Substitutions in a nanobody designed against YgiN

The target was the quinol monooxygenase YgiN from Celerinatantimonas.

Target sequence: MLLAPNDTIRVIALAHAKEGQRDALKQAFIQIIDKVRQEDGCLGYQFHVDQSDPNQFLMDEIWRDQAALDKHGQTDYFLNLVKTIEPLLAEPLLVRVFSPIY

Starting nanobody, numbered sequentially rather than by an antibody scheme: QVQLQESGGGLVQAGGSLRLSCAASGRTSSINRMGWFRQAPGKEREFVATVFEVYNAMVYADFVKGRFTLSRDNAKNMVYLQMNSLKPEDTAVYYCGATDSGRLSRDYRDFDYWGQGTQVTVSS

Co-folded model of the target and the binder:
């Protein structure tokens, strides 16, 4: 299995659903996955659920470069996702950005 | 040790426009999320607009309804708020806030640094 080049960008987004809202939160993310994966600079986009907490989700994102990530953030479906999930979250979305080093 | 300086406020008639600026200085080496909030007398500071820096996503409060446009100049550590079609209910002190938190929040309580504010007054 080939590793992503060192000049790519990895984004980890953690989304924690309010009690009772996990299905709605999950569906909001799932609805955009195919569109995001078709973006020219998207090298990976995979949605995960925590093995111990069914209300905790993680999006693992890999982008070719900063321009690709910037373009992603300007899409109508991403901006709509941000609005849709806000009332479903127990806490604000946590997002961290990483560079590969090994 | 981030310092924020707002400018561009003033008195304008309803329907008019103003452009607010916020300059960040000091230790800005990490990506600071910057945003605009406003506070009318006797009310809590309320969200107006922010950029989610990691995604380059501009997010606005619902009352903005397309009247305000957020922009930024990262080389200068500047954020701008172009306010069009101003209404008397937009009258408030406008504050620039900043944070280095990884939380994508519109809540003023999640911002760590604040400017002194700039008064915007919209007359009817």
């Amino acid at each position: 299995m080939l590793l992503a080049p060192n000049d790519t960008i990895r984004v980890i987004a953690l989304a924690h659903a309010k009690e009772g809202q996990r299905d709605a939160l999950k569906q909001a993310f799932i609805q955009i996955i195919d569109k995001v994966r078709q973006e020219d600079g998207c090298l990976g986009y995979q949605f995960h659920v925590d093995q111990s907490d069914p209300n905790q989700f993680l999006m693992d994102e890999i982008w070719r470069d900063q321009a690709a990530l910037d373009k992603h953030g300007q899409t109508d479906y991403f901006l709509n996702l941000v609005k849709t999930i806000e009332p479903l979250l127990a806490e604000p979305l946590l997002v961290r950005v990483f560079s590969p080093i090994y | 040790q981030v310092q924020l300086q707002e400018s561009g406020g003033g008195l304008v008639q309803a329907g008019g426009s103003l452009r607010l600026s916020c300059a960040a200085s000091g230790r800005t080496s990490s990506i600071n999320r910057m945003g605009w909030f406003r506070q009318a007398p006797g009310k809590e500071r309320e969200f107006v607009a922010t950029v989610f820096e990691v995604y380059n996503a501009m997010v606005y409060a619902d009352f903005v309804k397309g009247r305000f446009t957020l922009s930024r100049d990262n080389a200068k550590n500047m954020v701008y708020l172009q306010m069009n079609s101003l209404k008397p209910e937009d009258t408030a002190v406008y504050y620039c806030g900043a944070t280095d938190s990884g939380r994508l929040s519109r809540d003023y309580r999640d911002f760590d640094y604040w400017g002194q504010g700039t008064q915007v007054t919209v007359s009817s």

Every structure and binding effect described here was predicted by computation, not measured.

The first variant carried G102P in the nanobody's CDR3, where the glycine formed a backbone hydrogen bond with the target's V95. The G102P form was predicted to grip the target more tightly. Proline kept that bond and added packing against the target's L94 and R96, and its ring may also have stiffened the loop in a useful shape. This variant became the parent sequence, the best design so far and the basis for further substitutions.

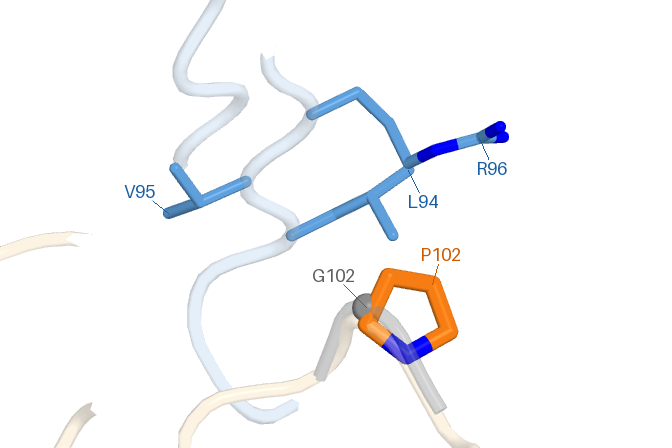
G102P beside the target's L94, V95 and R96, with the old side chain in gray, the new one in orange and target residues in blue. Throughout, dashed lines are the polar contacts of just the one model drawn; the text counts only contacts that most of the models share.

Next came F52L and V54A in CDR2, with F111Y in CDR3. F52 had rested on the target's V82 and V54 on its V95 and V97, while F111 had no steady contact. For this combination, predicted binding was much lower. L52 touched F78 instead of V82, A54 reached only V95, and Y111 made no lasting contact. Shrinking the hydrophobic side chains may have loosened the fit, but this variant could not assign the blame.

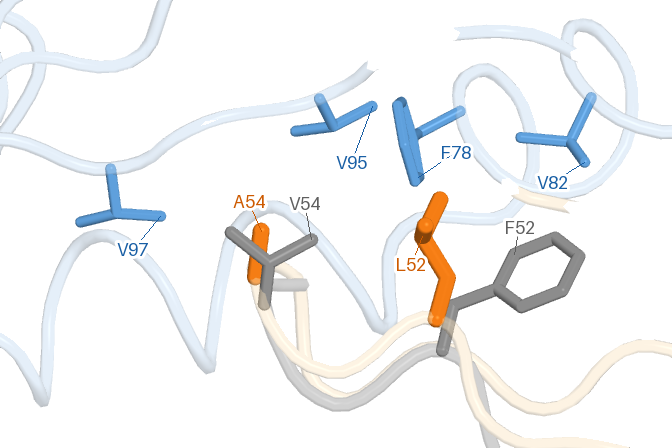
F52L and V54A with the target's F78, V82, V95 and V97.

N56S in CDR2 was combined with R106T and D110N in CDR3. N56 had packed against the target's D70, R106 had formed a salt bridge with its E86, and D110 had grazed its P92. For this variant, the predicted strength of binding grew, and it became the parent sequence. S56 added a hydrogen bond to D70, while T106 packed against E86 and hydrogen-bonded to it, including through the backbone. N110 still grazed P92, and the binder's R103 gained contact with L93. Short hydroxyl side chains may suit these acidic residues, though no substitution earned individual credit.

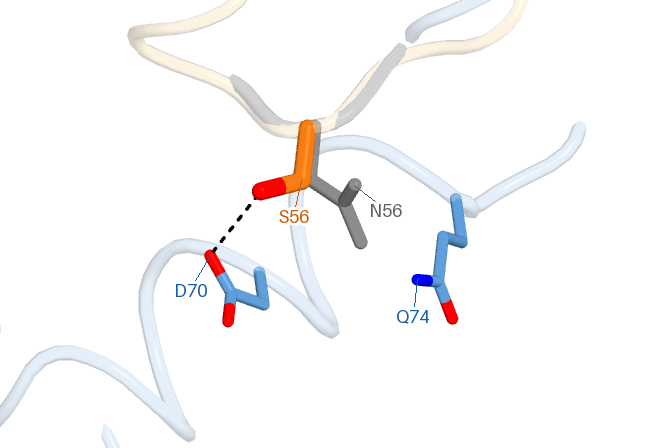
N56S near the target's D70 and Q74.

Another variant joined Y55Q in CDR2 to R103L and S105M in CDR3. Y55 had nestled among the target's V11, E61, L69, H72, F78 and V95, hydrogen-bonding to E61. R103 had lain along E91 through L94, with a salt bridge to E91 and a hydrogen bond to the P92 backbone, and S105 had touched P92. This form was predicted to grip far less tightly, and it could not be placed on the target with confidence. Losing both the aromatic ring and the charge pair was a plausible cause.

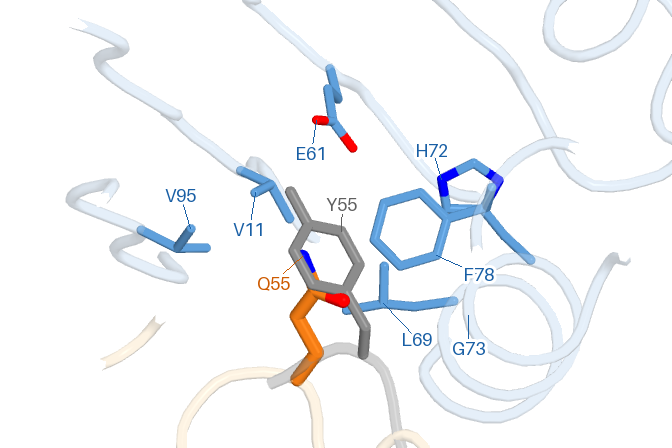
Y55Q with the target's V11, E61, L69, H72, G73, F78 and V95.

Y55H, L104F and S105D were then tried together. Alongside Y55 in its pocket and S105 on P92, the binder's L104 had packed against the target's L93 and V95 and shared a backbone hydrogen bond with L93. Here, computed binding was much lower. F104 and D105 kept their predecessors' contacts, but H55 touched only L69, G73 and F78. The binder's V54 gained a backbone bond to Q66, while its F52 left V82, R103 left L93, and framework residue D62 lost a salt bridge to K83. Histidine was perhaps too short to reach E61, although the other substitutions may have contributed.

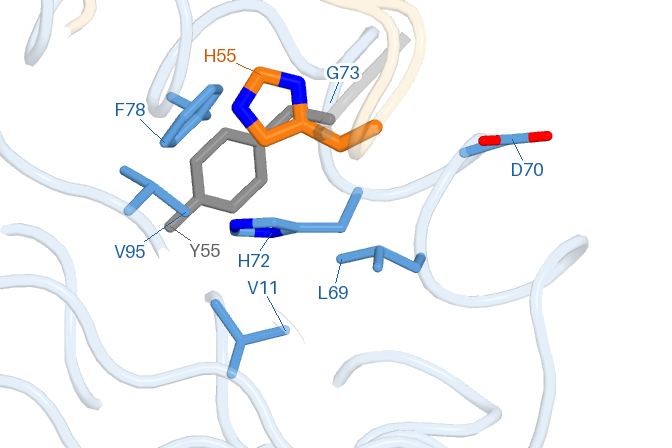
Y55H with the target's V11, L69, D70, H72, G73, F78 and V95.

V54A was tested alone, trimming the valine that lay against the target's V95 and V97. The predicted strength of binding persisted at about the same level, and the parent sequence was retained. Alanine kept only the V95 contact, so touching V97 appeared dispensable. That shifted suspicion for the earlier loss toward F52L.

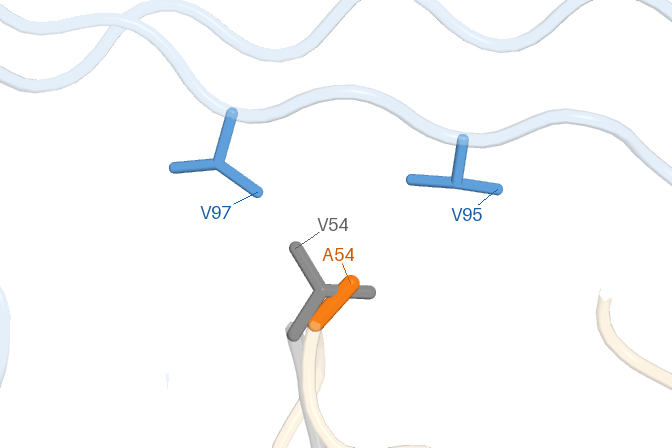
V54A beside the target's V95 and V97.

L104T replaced the CDR3 leucine that packed on the target's L93 and V95. The L104T form was predicted to hold the target far less tightly. Threonine preserved the backbone bond to L93 but lost the side-chain packing. The binder's F52 picked up contacts with F78, L93 and V95, while Y55 lost V11. A short, polar side chain probably left this hydrophobic patch poorly covered, and the rearrangement did not make up for it.

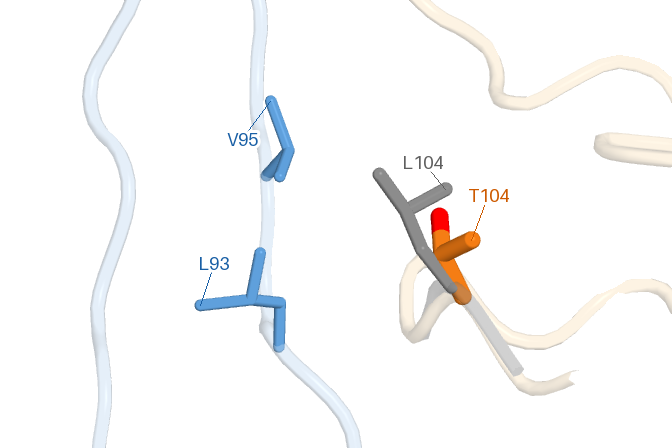
L104T beside the target's L93 and V95.

Y55L put leucine in place of the tyrosine that filled the target's pocket and bonded to E61. For Y55L, modelled binding was lower. Like histidine, leucine touched L69, G73 and F78 but missed V11, E61, H72 and V95. The binder's V54 again gained a backbone bond to Q66, and its A57 lost F78. Hydrophobicity alone seemed insufficient here without tyrosine's reach and hydroxyl group.

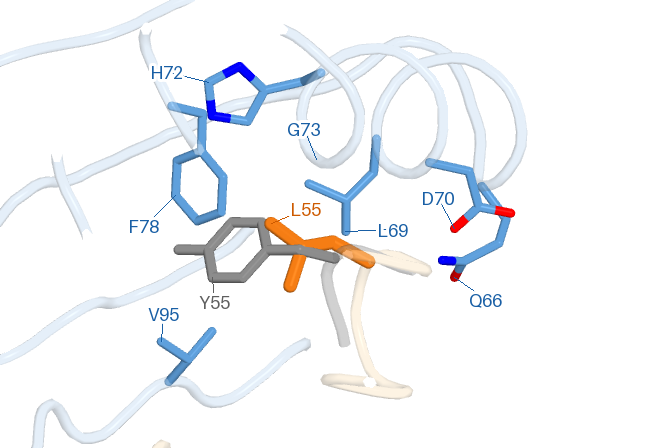
Y55L with the target's Q66, L69, D70, H72, G73, F78 and V95.

Y55G, L104Y and S105Y together altered the pocket tyrosine, the leucine on the target's L93 and V95, and the serine on its P92. For this variant, the expected strength of binding shrank sharply, and no reliable bound arrangement emerged. Glycine would leave the pocket empty and the new tyrosines might crowd CDR3, but these effects could not be separated.

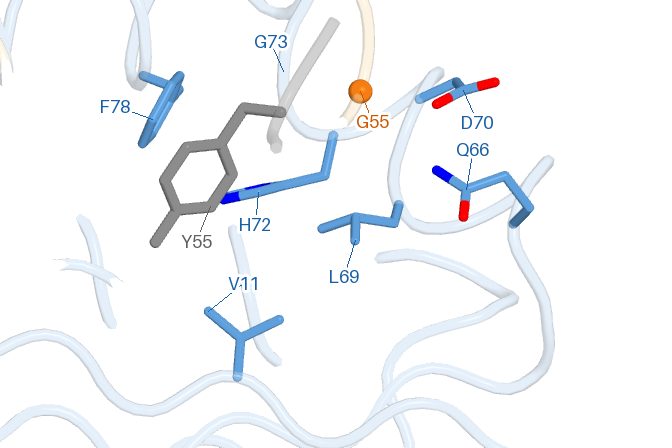
Y55G laid onto the parent sequence's pose, with the target's V11, Q66, L69, D70, H72, G73 and F78.

M34V changed a CDR1 residue that had no steady contact with the target. The M34V form was predicted to grip about as tightly as the parent sequence and was not carried forward. Valine made no lasting contact either, consistent with a position outside the interface.

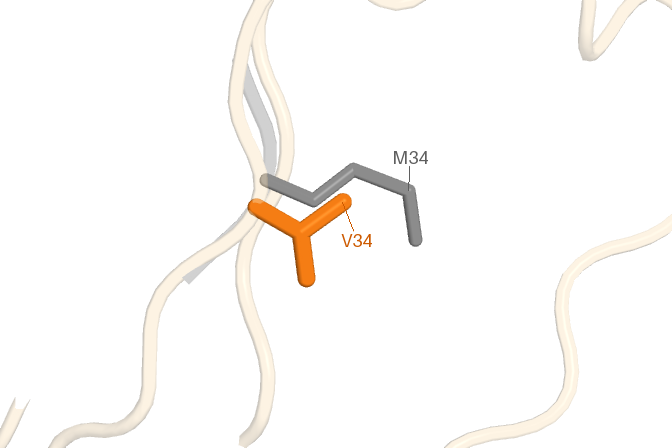
M34V, with no target residue close enough to draw.

L104N placed an amide where leucine had covered the target's L93 and V95. For L104N, predicted binding was lower. The backbone bond to L93 survived, but the packing disappeared. Elsewhere in the binder, V54 gained V11 and S56 stopped packing on D70. As with threonine, a polar group seemed a poor match for this greasy surface.

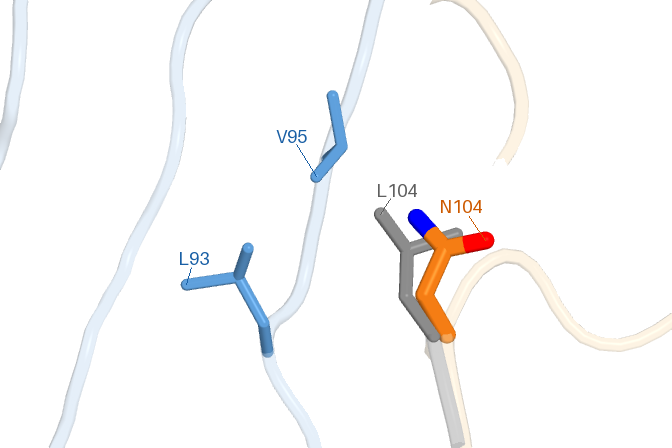
L104N beside the target's L93 and V95.

V59A shortened a CDR2 residue that only brushed the target's V82 and K83. For the V59A variant, the computed strength of binding shrank. Alanine had no steady contact, but so light a touch hardly explained the loss. Valine may also have supported the local structure of the nanobody.

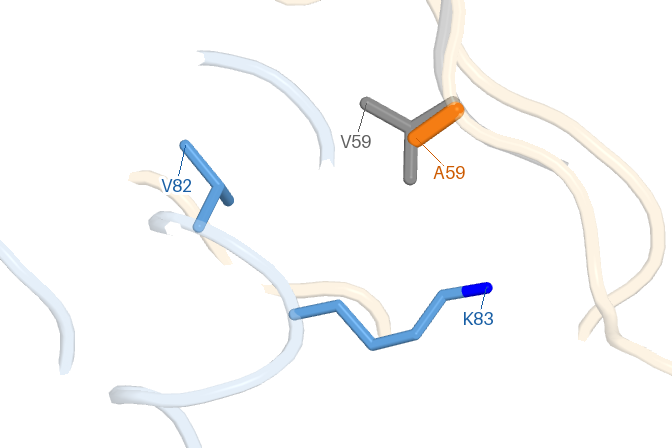
V59A near the target's V82 and K83.

A57L enlarged a CDR2 alanine that sat against the target's G73 and F78. The A57L form was predicted to grip less tightly. Leucine contacted V82 instead, and the binder's F52 lost its own contact there. S56 gained a backbone bond to Q74, but the D62 salt bridge to K83 and the R103 contact with L93 were lost. The larger side chain probably did not fit alanine's space and disturbed its neighbors.

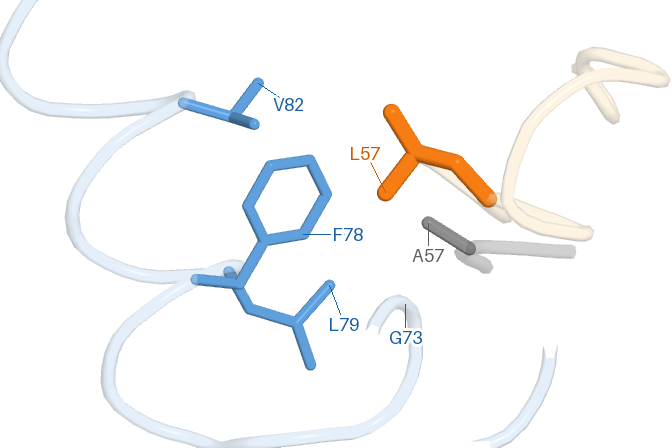
A57L with the target's G73, F78, L79 and V82.

R33S in CDR1 was combined with V54A and L104R. R33 had no steady target contact, V54 had touched V95 and V97, and L104 had covered L93 and V95. For this set, modelled binding was much lower. S33 made no lasting contact and A54 kept only V95. R104 retained the backbone bond to L93 but turned toward V82 and formed a salt bridge with E86. The binder's F52 moved from V82 to V95, A57 lost G73, and T106 lost its backbone bond to E86. Since V54A alone had been neutral, L104R was the likelier culprit, again giving up hydrophobic packing.

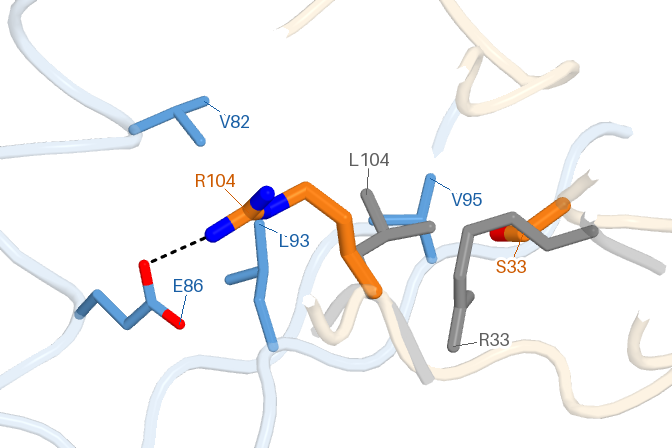
L104R and R33S, with the target's V82, E86, L93 and V95.

S56N, M58K and F111Y came next. S56 had hydrogen-bonded to the target's D70, M58 in CDR2 had skimmed its L79, and F111 had no steady contact. The predicted strength of binding stayed about level, and the parent sequence was kept. N56 packed on D70 without the hydrogen bond, K58 still skimmed L79, and Y111 remained out of steady contact. Unless the changes offset one another, the bond to D70 mattered little.

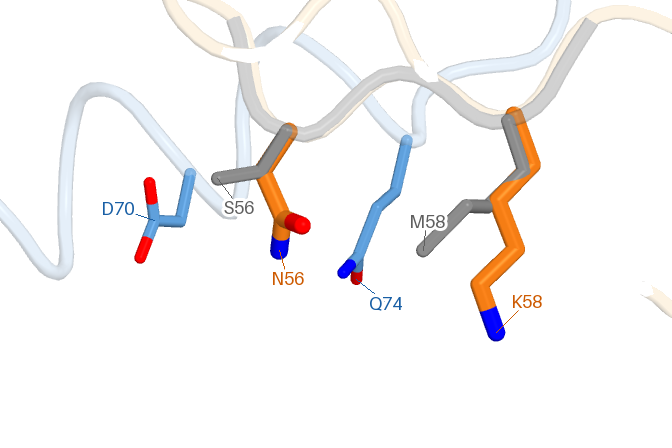
S56N and M58K, with the target's D70 and Q74.

R33S was also tested alone, replacing the CDR1 arginine that had no steady hold on the target. The R33S form was predicted to grip more tightly and became the parent sequence. The contacts did not explain this: serine added none, while the binder's A57 lost F78 and its R103 lost L93. Removing a bulky, charged side chain may have helped indirectly. The result further implicated L104R in the earlier combination.

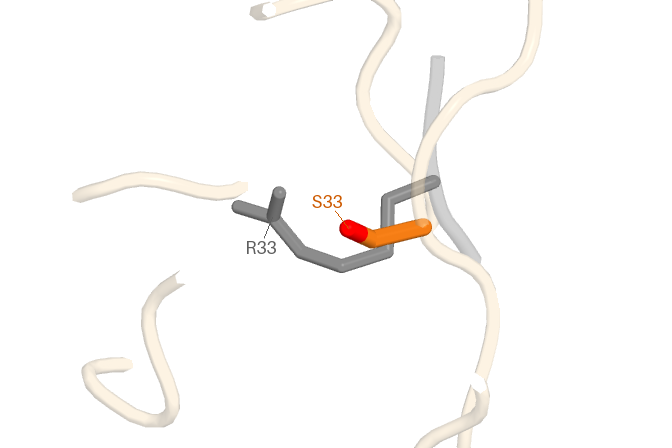
R33S, with no target residue close enough to draw.

The best design overall carried R33S, N56S, G102P, R106T and D110N. It was predicted to bind far better than the starting nanobody, with a confidently modelled interface.

Final sequence: QVQLQESGGGLVQAGGSLRLSCAASGRTSSINSMGWFRQAPGKEREFVATVFEVYSAMVYADFVKGRFTLSRDNAKNMVYLQMNSLKPEDTAVYYCGATDSPRLSTDYRNFDYWGQGTQVTVSS

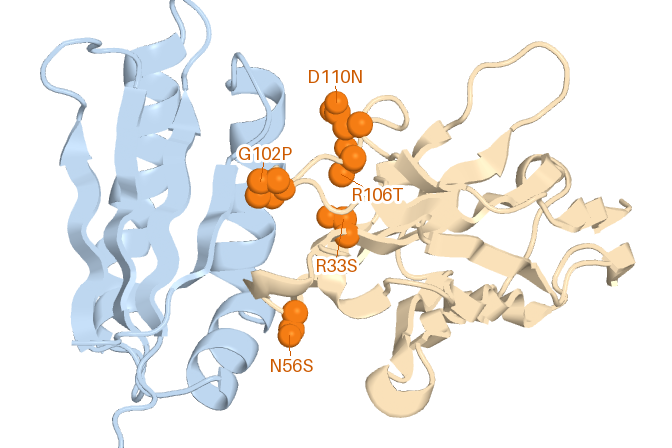
The whole final complex, with the target in pale blue, the binder in pale orange and side chains that differ from the start as orange spheres.

Against this target, the predictions favored a binder with tyrosine at 55, long enough to fill the pocket and hydrogen-bond to the target's E61, and leucine at 104, covering the hydrophobic surface around its V95. They favored proline at 102, which joined L104 in making backbone bonds to the target's V95 and L93. The binder's F52 on V82 and R103 paired with E91 looked worth keeping, though neither was changed alone. Threonine at 106 suited E86 and serine at 56 suited D70, but their benefit was seen only in combination.

The predictions also favored a small alanine at binder position 57, valine at 59 and serine at 33, while 34 and 54 tolerated the smaller residues tried. They argued against shortening the side chain at 55, adding bulk at 57, or placing a polar or charged residue at 104, even one that offered a new salt bridge.